The target is the ABC-three component systems C-terminal domain-containing protein from Bacteroidota; the sequence shown may be one domain of it.

Target sequence: MKEPKEIKLEQSGDNSSQYQSVGNMTVINERKATNYNQYLKLVSEFEKELEFGEIEFREFIDKIQHYTNNIDDKFIGLKKKLENGGFQNDYDWAKEMKHYYYMKITENALSKATQKIHGFILAKICVLFNFHIRGAISDGVPKEITRELIIAQVIQPIQEILGQDNVLDLYDDDITSMIYFLTGNCHIKWN

Starting binder sequence: SPRVYTPEEEQLRRDLAAIQRLLTRAAKTGDMSYIRRAIRIAKARGNEEATRLLEHYERLGESQ

Backbone model:
Amino acid sequence: MKEPKEIKLEQSGDNSSQYQSVGNMTVINERKATNYNQYLKLVSEFEKELEFGEIEFREFIDKIQHYTNNIDDKFIGLKKKLENGGFQNDYDWAKEMKHYYYMKITENALSKATQKIHGFILAKICVLFNFHIRGAISDGVPKEITRELIIAQVIQPIQEILGQDNVLDLYDDDITSMIYFLTGNCHIKWN
Amino acid sequence: SPRVYTPEEEQLRRDLAAIQRLLTRAAKTGDMSYIRRAIRIAKARGNEEATRLLEHYERLGESQ
């Protein structure tokens, strides 16, 4: 067995030891490790589904249904929601990315384990966006700074959760597509 | 180890494979008619979980 320090760092999917020398870095690393451990449970279910063909789940995937439901806003589509935040110039690309993600999640509708992973990640994106990005937009933070915050406070944390066990191959463009998908269905607001 | 499937299990496996081919074609072409065809198969076989989730995604695809 390797030294406990090396094993801990590898298991967290997080981190260099330089973060441990900064103020609250121990608390941040523990939080990231907890998120990664929750994700690893879903990876284990995914691997069982691949190996045995099917795993019975007692409950339907409530998270994926919740985060893919449209909140009743069909007259205010993706374009208007981006306009409300001042990001209207992103619409054409955002529309393409939203459709890309819709097709990806629909293609895998028969895999319960895949749907659970998507539901987990979609939920994390909503929390991160609502906590770190909406306030910045409402406070008038410039668009370039807001885009940097989205990368640093939403996309990168999600990529860190996925880590070395990224069984669905969700990269930065996929995570971006999930943001625009959630925008289109009103779970994320840019105001 | 080799597994012998009942006729009902073999039909379910064929139906799921047919549904998966339609979903893959929908993703490749962007043509929603493949999803509707997949729903018809799921309904005909009484697969309520697949039907519900596919209908959910069909409705999402019809909206912006």

Every structure, contact and ranking described here is a model's computed opinion, not something measured at the bench.

### Mutant 1: Leu53Met

The first mutant carried one change to the starting design, Leu53Met in helix 3. It outperformed its parent in silico and became the best design so far. Leu53 had rested against the target's Ala109 and Gln115; Met53 kept only the Gln115 contact. One greasy side chain had replaced another, and the listed contacts don't explain the gain.

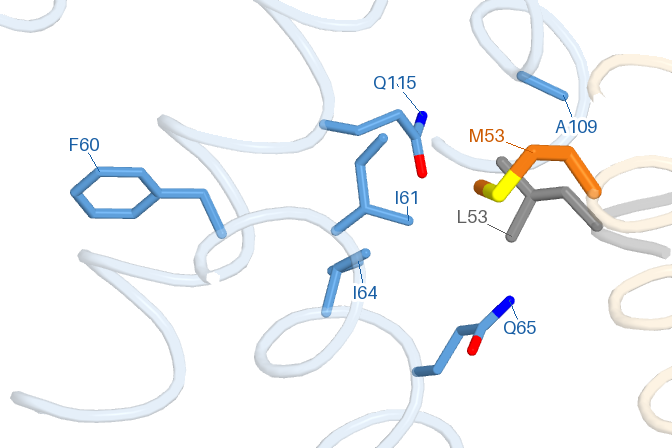
Close-up of Leu53Met, with the old side chain in gray, the new one in orange and the target's Phe60, Ile61, Ile64, Gln65, Ala109 and Gln115 in blue. Here and below, any dashes link polar atoms that lie close in one sampled model; the text goes by what most predictions agree on, which may be fewer bonds.

### Mutant 2: His56Phe

Next came His56Phe, also in helix 3. This mutant ranked lower in silico, so His56 stayed. The histidine had touched the target's Gln65, Thr68 and Asn69 and hydrogen-bonded to Thr68. Phe56 touched only Thr68, although the binder's Ile35 gained a contact with Tyr102. A likely reason is that phenylalanine's side chain cannot hydrogen-bond in this polar patch.

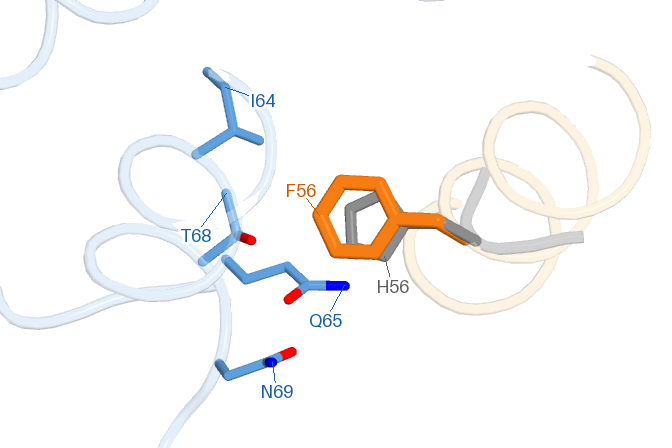
Close-up of His56Phe with the target's Ile64, Gln65, Thr68 and Asn69.

### Mutant 3: Gln20Asn

Gln20Asn, in helix 1, underperformed in silico against the best design so far and was dropped. The side chain of Gln20 had hydrogen-bonded to the backbone of the target's Glu107, whereas Asn20 made only slight contact there. Asparagine is shorter, so it probably fell short. New contacts from the binder's Glu49, Ala50 and Met53, to the target's Arg58, Leu110 and Phe60 respectively, did not make up for it.

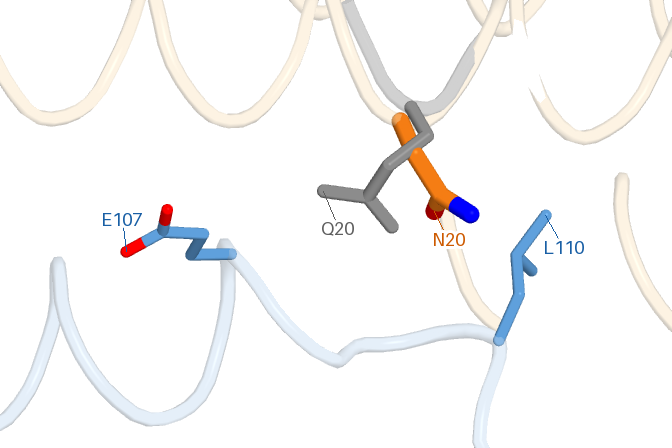
Close-up of Gln20Asn with the target's Glu107 and Leu110.

### Mutant 4: Leu23Asn and Tyr57Gln

This mutant had two changes, Leu23Asn in helix 1 and Tyr57Gln in helix 3, and together they ranked far lower in silico. The best design so far was unchanged. Leu23 had sat against the target's Glu107 and Leu110, while Tyr57 had touched Thr68, Ile105, Thr106, Ala109 and Gln115. The model could not place the new binder with confidence. Perhaps too much greasy surface was lost, but the pair can't tell us which change mattered more.

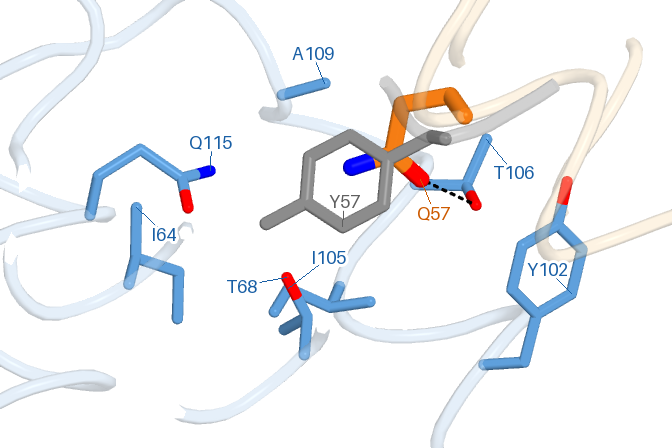
Close-up of Tyr57Gln with the target's Ile64, Thr68, Tyr102, Ile105, Thr106, Ala109 and Gln115.

### Mutant 5: Leu23Lys

Here Leu23 was changed alone, to lysine. Leu23Lys ranked far lower in silico and was not kept. Again the model lost its confident placement, and with it the contacts to the target's Glu107 and Leu110. One might have hoped that lysine's positive charge would suit Glu107. The prediction suggests that losing the greasy leucine cost more.

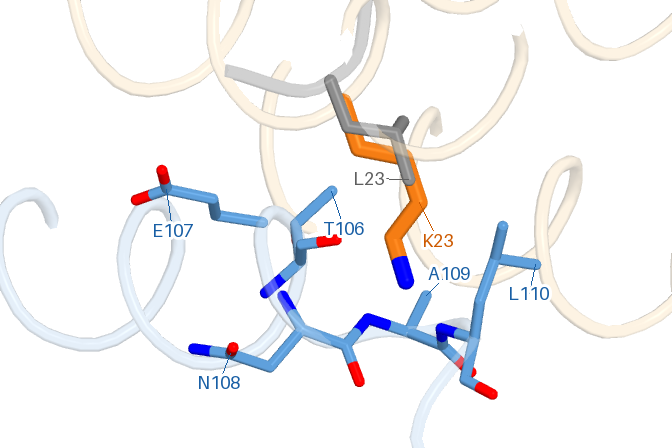
Close-up of Leu23Lys, laid onto the earlier design's pose, with the target's Thr106, Glu107, Asn108, Ala109 and Leu110.

### Mutant 6: Ala26Phe

Ala26Phe, in helix 1, outperformed its parent in silico and was carried forward. Ala26 had made only a faint contact with the target's Met103. Phe26 lay against Tyr102, Met103 and Thr106, and the binder's Tyr57 also gained contact with Tyr102, while Met32 lost its own. The likely benefit was size: a large aromatic ring covered surface that alanine could not reach.

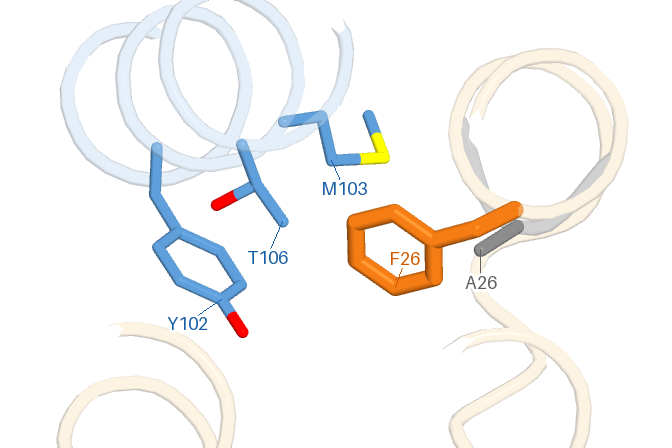
Close-up of Ala26Phe with the target's Tyr102, Met103 and Thr106.

### Mutant 7: Gly30Arg and Tyr57Glu

Gly30Arg, in a loop, was paired with Tyr57Glu. The mutant ranked far lower in silico, leaving the best design so far in place. Arg30 did form a salt bridge with the target's Glu96 and touched His99 and Met103. Glu57 hydrogen-bonded to Thr106 but lost the tyrosine's contacts with Thr68, Tyr102, Ile105, Ala109 and Gln115. Swapping a broad ring for a charged chain may be what hurt, though the two changes were never separated.

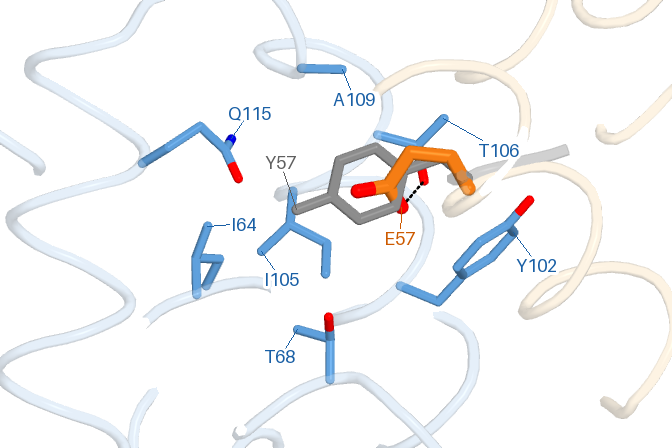
Close-up of Tyr57Glu with the target's Ile64, Thr68, Tyr102, Ile105, Thr106, Ala109 and Gln115.

### Mutant 8: Tyr57Phe

Tyr57Phe changed that helix 3 position alone, removing just the hydroxyl. It ranked about level with the best design so far in silico and was not adopted. Phe57 lost the hydrogen bond to the target's Gln115 and the contacts with Thr68 and Tyr102, but still covered Ile105, Thr106, Ala109 and Gln115. The backbone hydrogen bond to Tyr102 also survived. The ring appears to matter more than the hydroxyl.

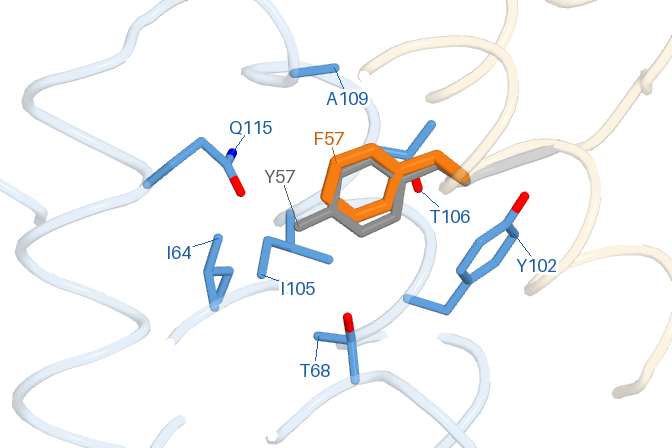
Close-up of Tyr57Phe with the target's Ile64, Thr68, Tyr102, Ile105, Thr106, Ala109 and Gln115.

### Mutant 9: Gln20Met

Gln20Met ranked lower in silico, so Gln20 remained. Met20 touched the target's Ile55 but gave up the side-chain hydrogen bond to the backbone of Glu107. Methionine is about as long as glutamine but cannot make that bond, so length alone seems not to be enough here.

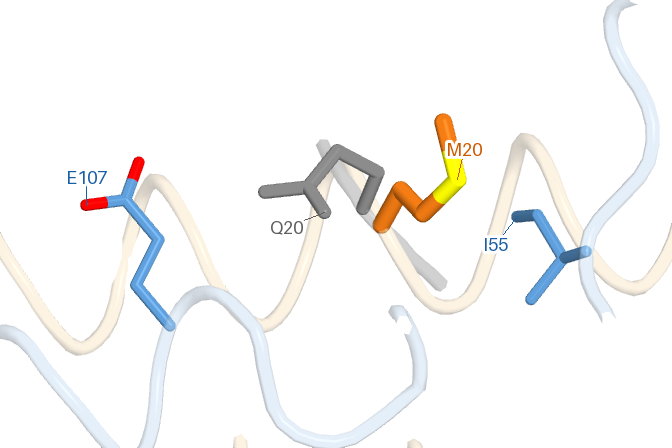
Close-up of Gln20Met with the target's Ile55 and Glu107.

### Mutant 10: Met32Leu and Leu54Met

Met32Leu in helix 2 and Leu54Met in helix 3 were tried together. In silico the mutant was roughly on a par with its parent, and neither change was kept. Residue 32 stayed at the edge of the target's Tyr102 in both versions, and Met54 held Leu110 more loosely than Leu54 had. These were swaps between greasy side chains of similar size, which may be why so little moved.

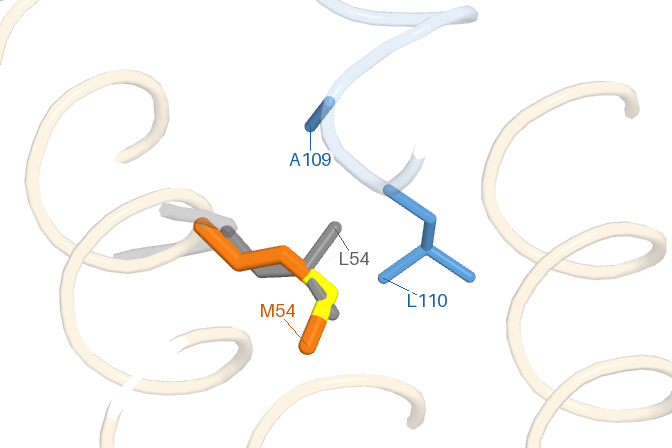
Close-up of Leu54Met with the target's Ala109 and Leu110.

### Mutant 11: Leu16Phe

Leu16Phe, in helix 1, made no real difference to the in silico ranking, and the best design so far kept its leucine. Phe16 settled more firmly against the target's Leu110, which Leu16 had only grazed. The larger ring brought contact without a predicted advantage, and the contacts don't say why.

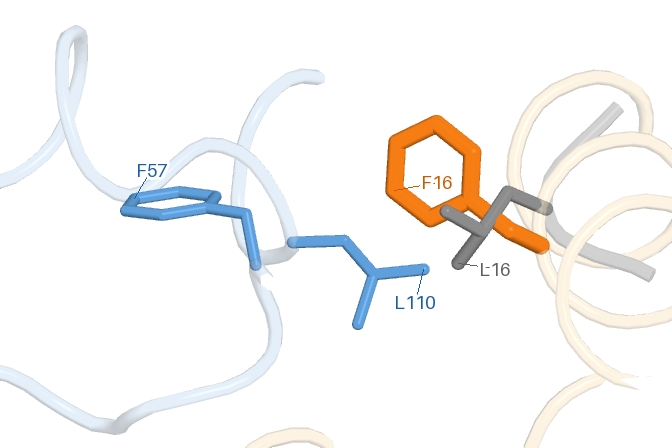
Close-up of Leu16Phe with the target's Phe57 and Leu110.

### Mutant 12: Leu23Lys

Leu23Lys was tried again, this time with Phe26 present. It once more ranked far lower in silico and was set aside. The confident placement against the target's Glu107 and Leu110 vanished as before. The added ring at position 26 evidently did not make up for a charged side chain in leucine's place.

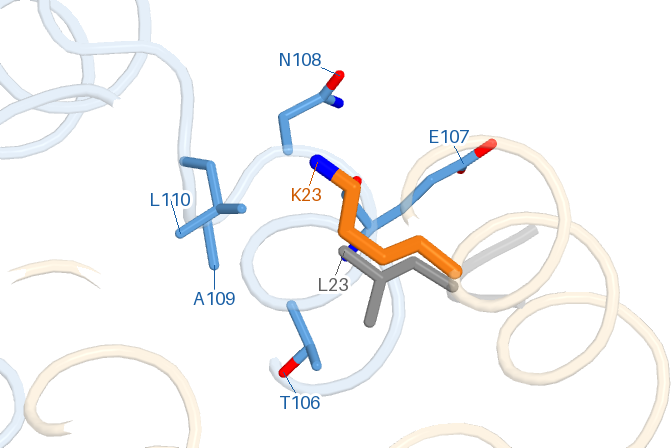
Close-up of Leu23Lys with the target's Thr106, Glu107, Asn108, Ala109 and Leu110.

### Mutant 13: Phe26Arg and Tyr57His

This mutant combined Phe26Arg with Tyr57His, and it underperformed by a wide margin in silico. Both original residues stayed. Arg26 still touched the target's Tyr102 and Met103 and hydrogen-bonded to Tyr102, but lost Thr106. His57 hydrogen-bonded to Thr106 and Gln115, yet lost contact with Thr68 and Tyr102. Extra polar bonds apparently did not repay the lost greasy contact, and the blame can't be divided between the two.

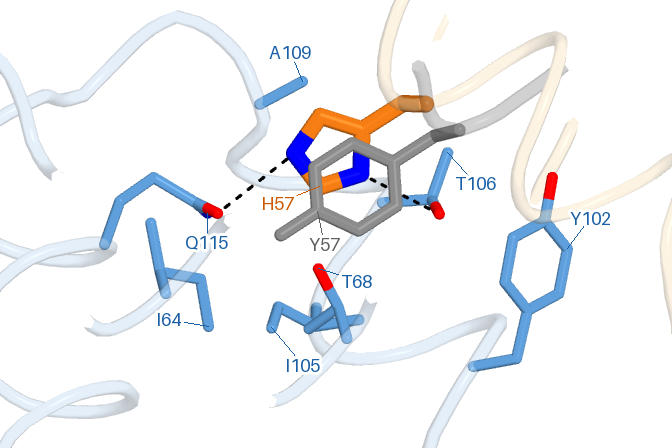
Close-up of Tyr57His with the target's Ile64, Thr68, Tyr102, Ile105, Thr106, Ala109 and Gln115.

### Mutant 14: Leu23Tyr

Leu23Tyr ranked far lower in silico, and Leu23 was retained. Tyr23 found contacts of its own with the target's Thr106, Ala109 and Leu110, plus a side-chain hydrogen bond to the backbone of Thr106. But the whole pose shifted, and the binder's Ile19, Gln20 and Thr24 lost their holds on Leu110 and Glu107. Tyrosine was probably too bulky for leucine's place.

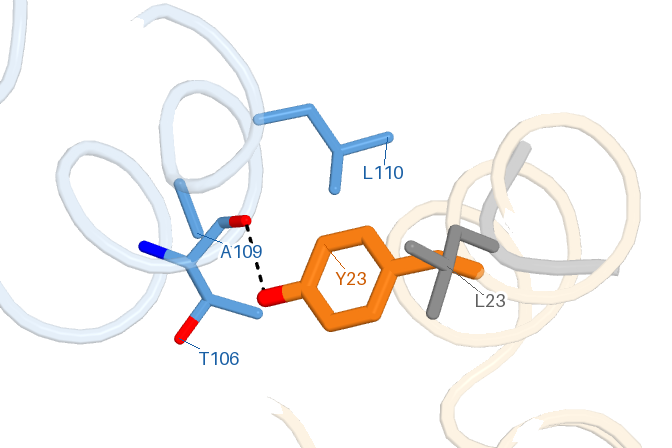
Close-up of Leu23Tyr, with the old binder laid onto the new pose, and the target's Thr106, Ala109 and Leu110.

### Mutant 15: Gln64Tyr

Gln64Tyr, in the loop near the binder's end, ranked about the same in silico and was not carried forward. Gln64 had no steady contact, while Tyr64 lay against the target's Lys98 and Tyr102. The new contacts brought no clear predicted gain, and nothing in them explains why.

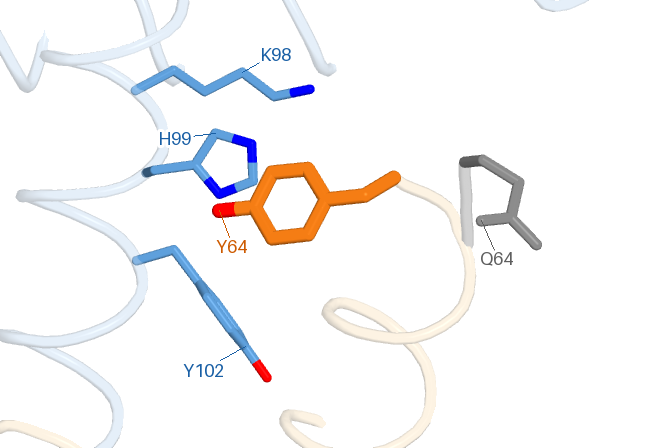
Close-up of Gln64Tyr with the target's Lys98, His99 and Tyr102.

### Mutant 16: Arg3Trp and Ala27Gly

Arg3Trp, in a loop, came with Ala27Gly in helix 1. The pair ranked higher in silico and became the best design so far. Residue 3 touched nothing steadily before or after, and Gly27 made less of the target's Glu107 than Ala27 had. Elsewhere, the binder's Glu49 gained a side-chain hydrogen bond to the backbone of Phe60, Arg52 reached Phe60 and Met53 reached Phe57. Hydrogen bonds from Thr24 to Glu107 and from Tyr57 to Gln115 were lost. The contacts at the changed sites don't explain the gain, and neither change can claim it.

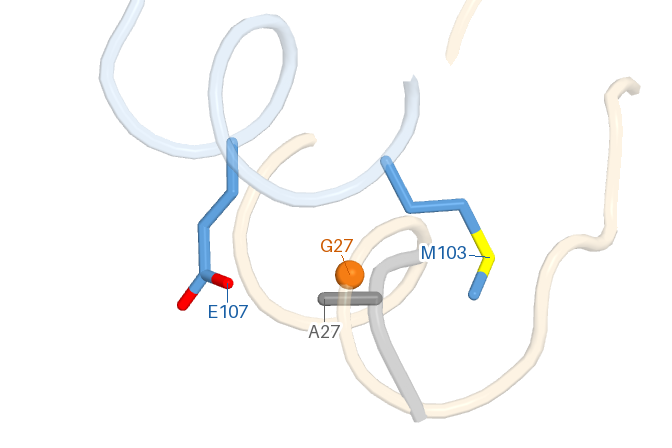
Close-up of Ala27Gly with the target's Met103 and Glu107.

### Mutant 17: Phe26Ile

Phe26Ile ranked far lower in silico, so Phe26 stayed. Ile26 only grazed the target's Met103 and Thr106 and lost Tyr102. The binder's Ile35 and Tyr57 also lost contacts with Thr106. Isoleucine is greasy but smaller and not aromatic, which probably left this surface poorly covered.

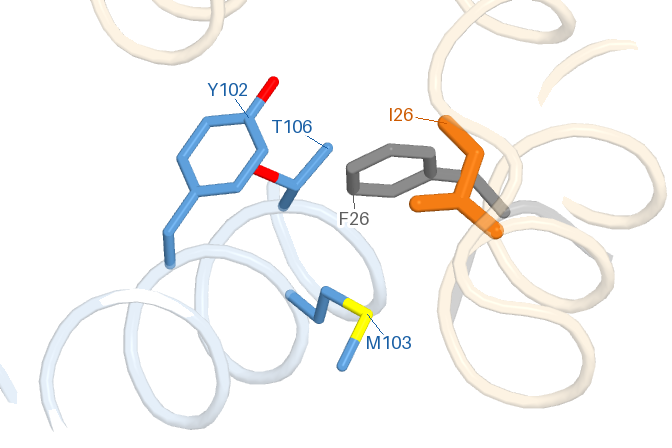
Close-up of Phe26Ile with the target's Tyr102, Met103 and Thr106.

### What this target wants

The overall best was the mutant with Arg3Trp and Ala27Gly, which also carried Leu53Met and Ala26Phe. It ranked far higher in silico than the starting design.

Final binder sequence: SPWVYTPEEEQLRRDLAAIQRLLTRFGKTGDMSYIRRAIRIAKARGNEEATRMLEHYERLGESQ

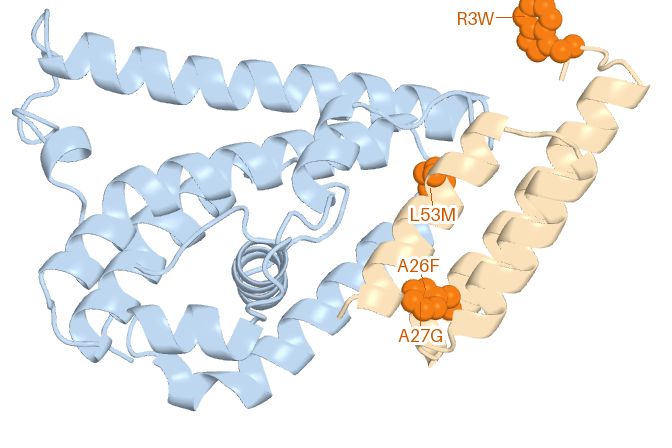
The whole final complex, with the target in pale blue, the binder in pale orange and the side chains that differ from the start as orange spheres.

The predictions favor a greasy core with a few well-placed polar contacts. At position 23, beside the target's Glu107 and Leu110, they favor leucine: lysine and tyrosine each ranked far lower alone. Position 26 favors phenylalanine over alanine and isoleucine, against Tyr102, Met103 and Thr106. Position 57 favors a large aromatic ring, and phenylalanine served about as well as tyrosine. Glutamine, glutamate and histidine there all ranked far lower, but only alongside a second change.

Two positions call for polar side chains. Gln20 suits the backbone of Glu107, where both a shorter polar residue and a greasy one ranked lower. His56 suits Thr68 and its polar neighbors better than phenylalanine did. Methionine is favored at 53, for reasons the contacts leave open, and the benefit of Trp3 and Gly27 is known only for the pair.

What to avoid, on these predictions, is charge or extra bulk at 23, loss of the ring at 26, and trading the broad ring at 57 for polar bonds. New contacts alone are a poor guide: Phe16 and Tyr64 both gained them without ranking higher.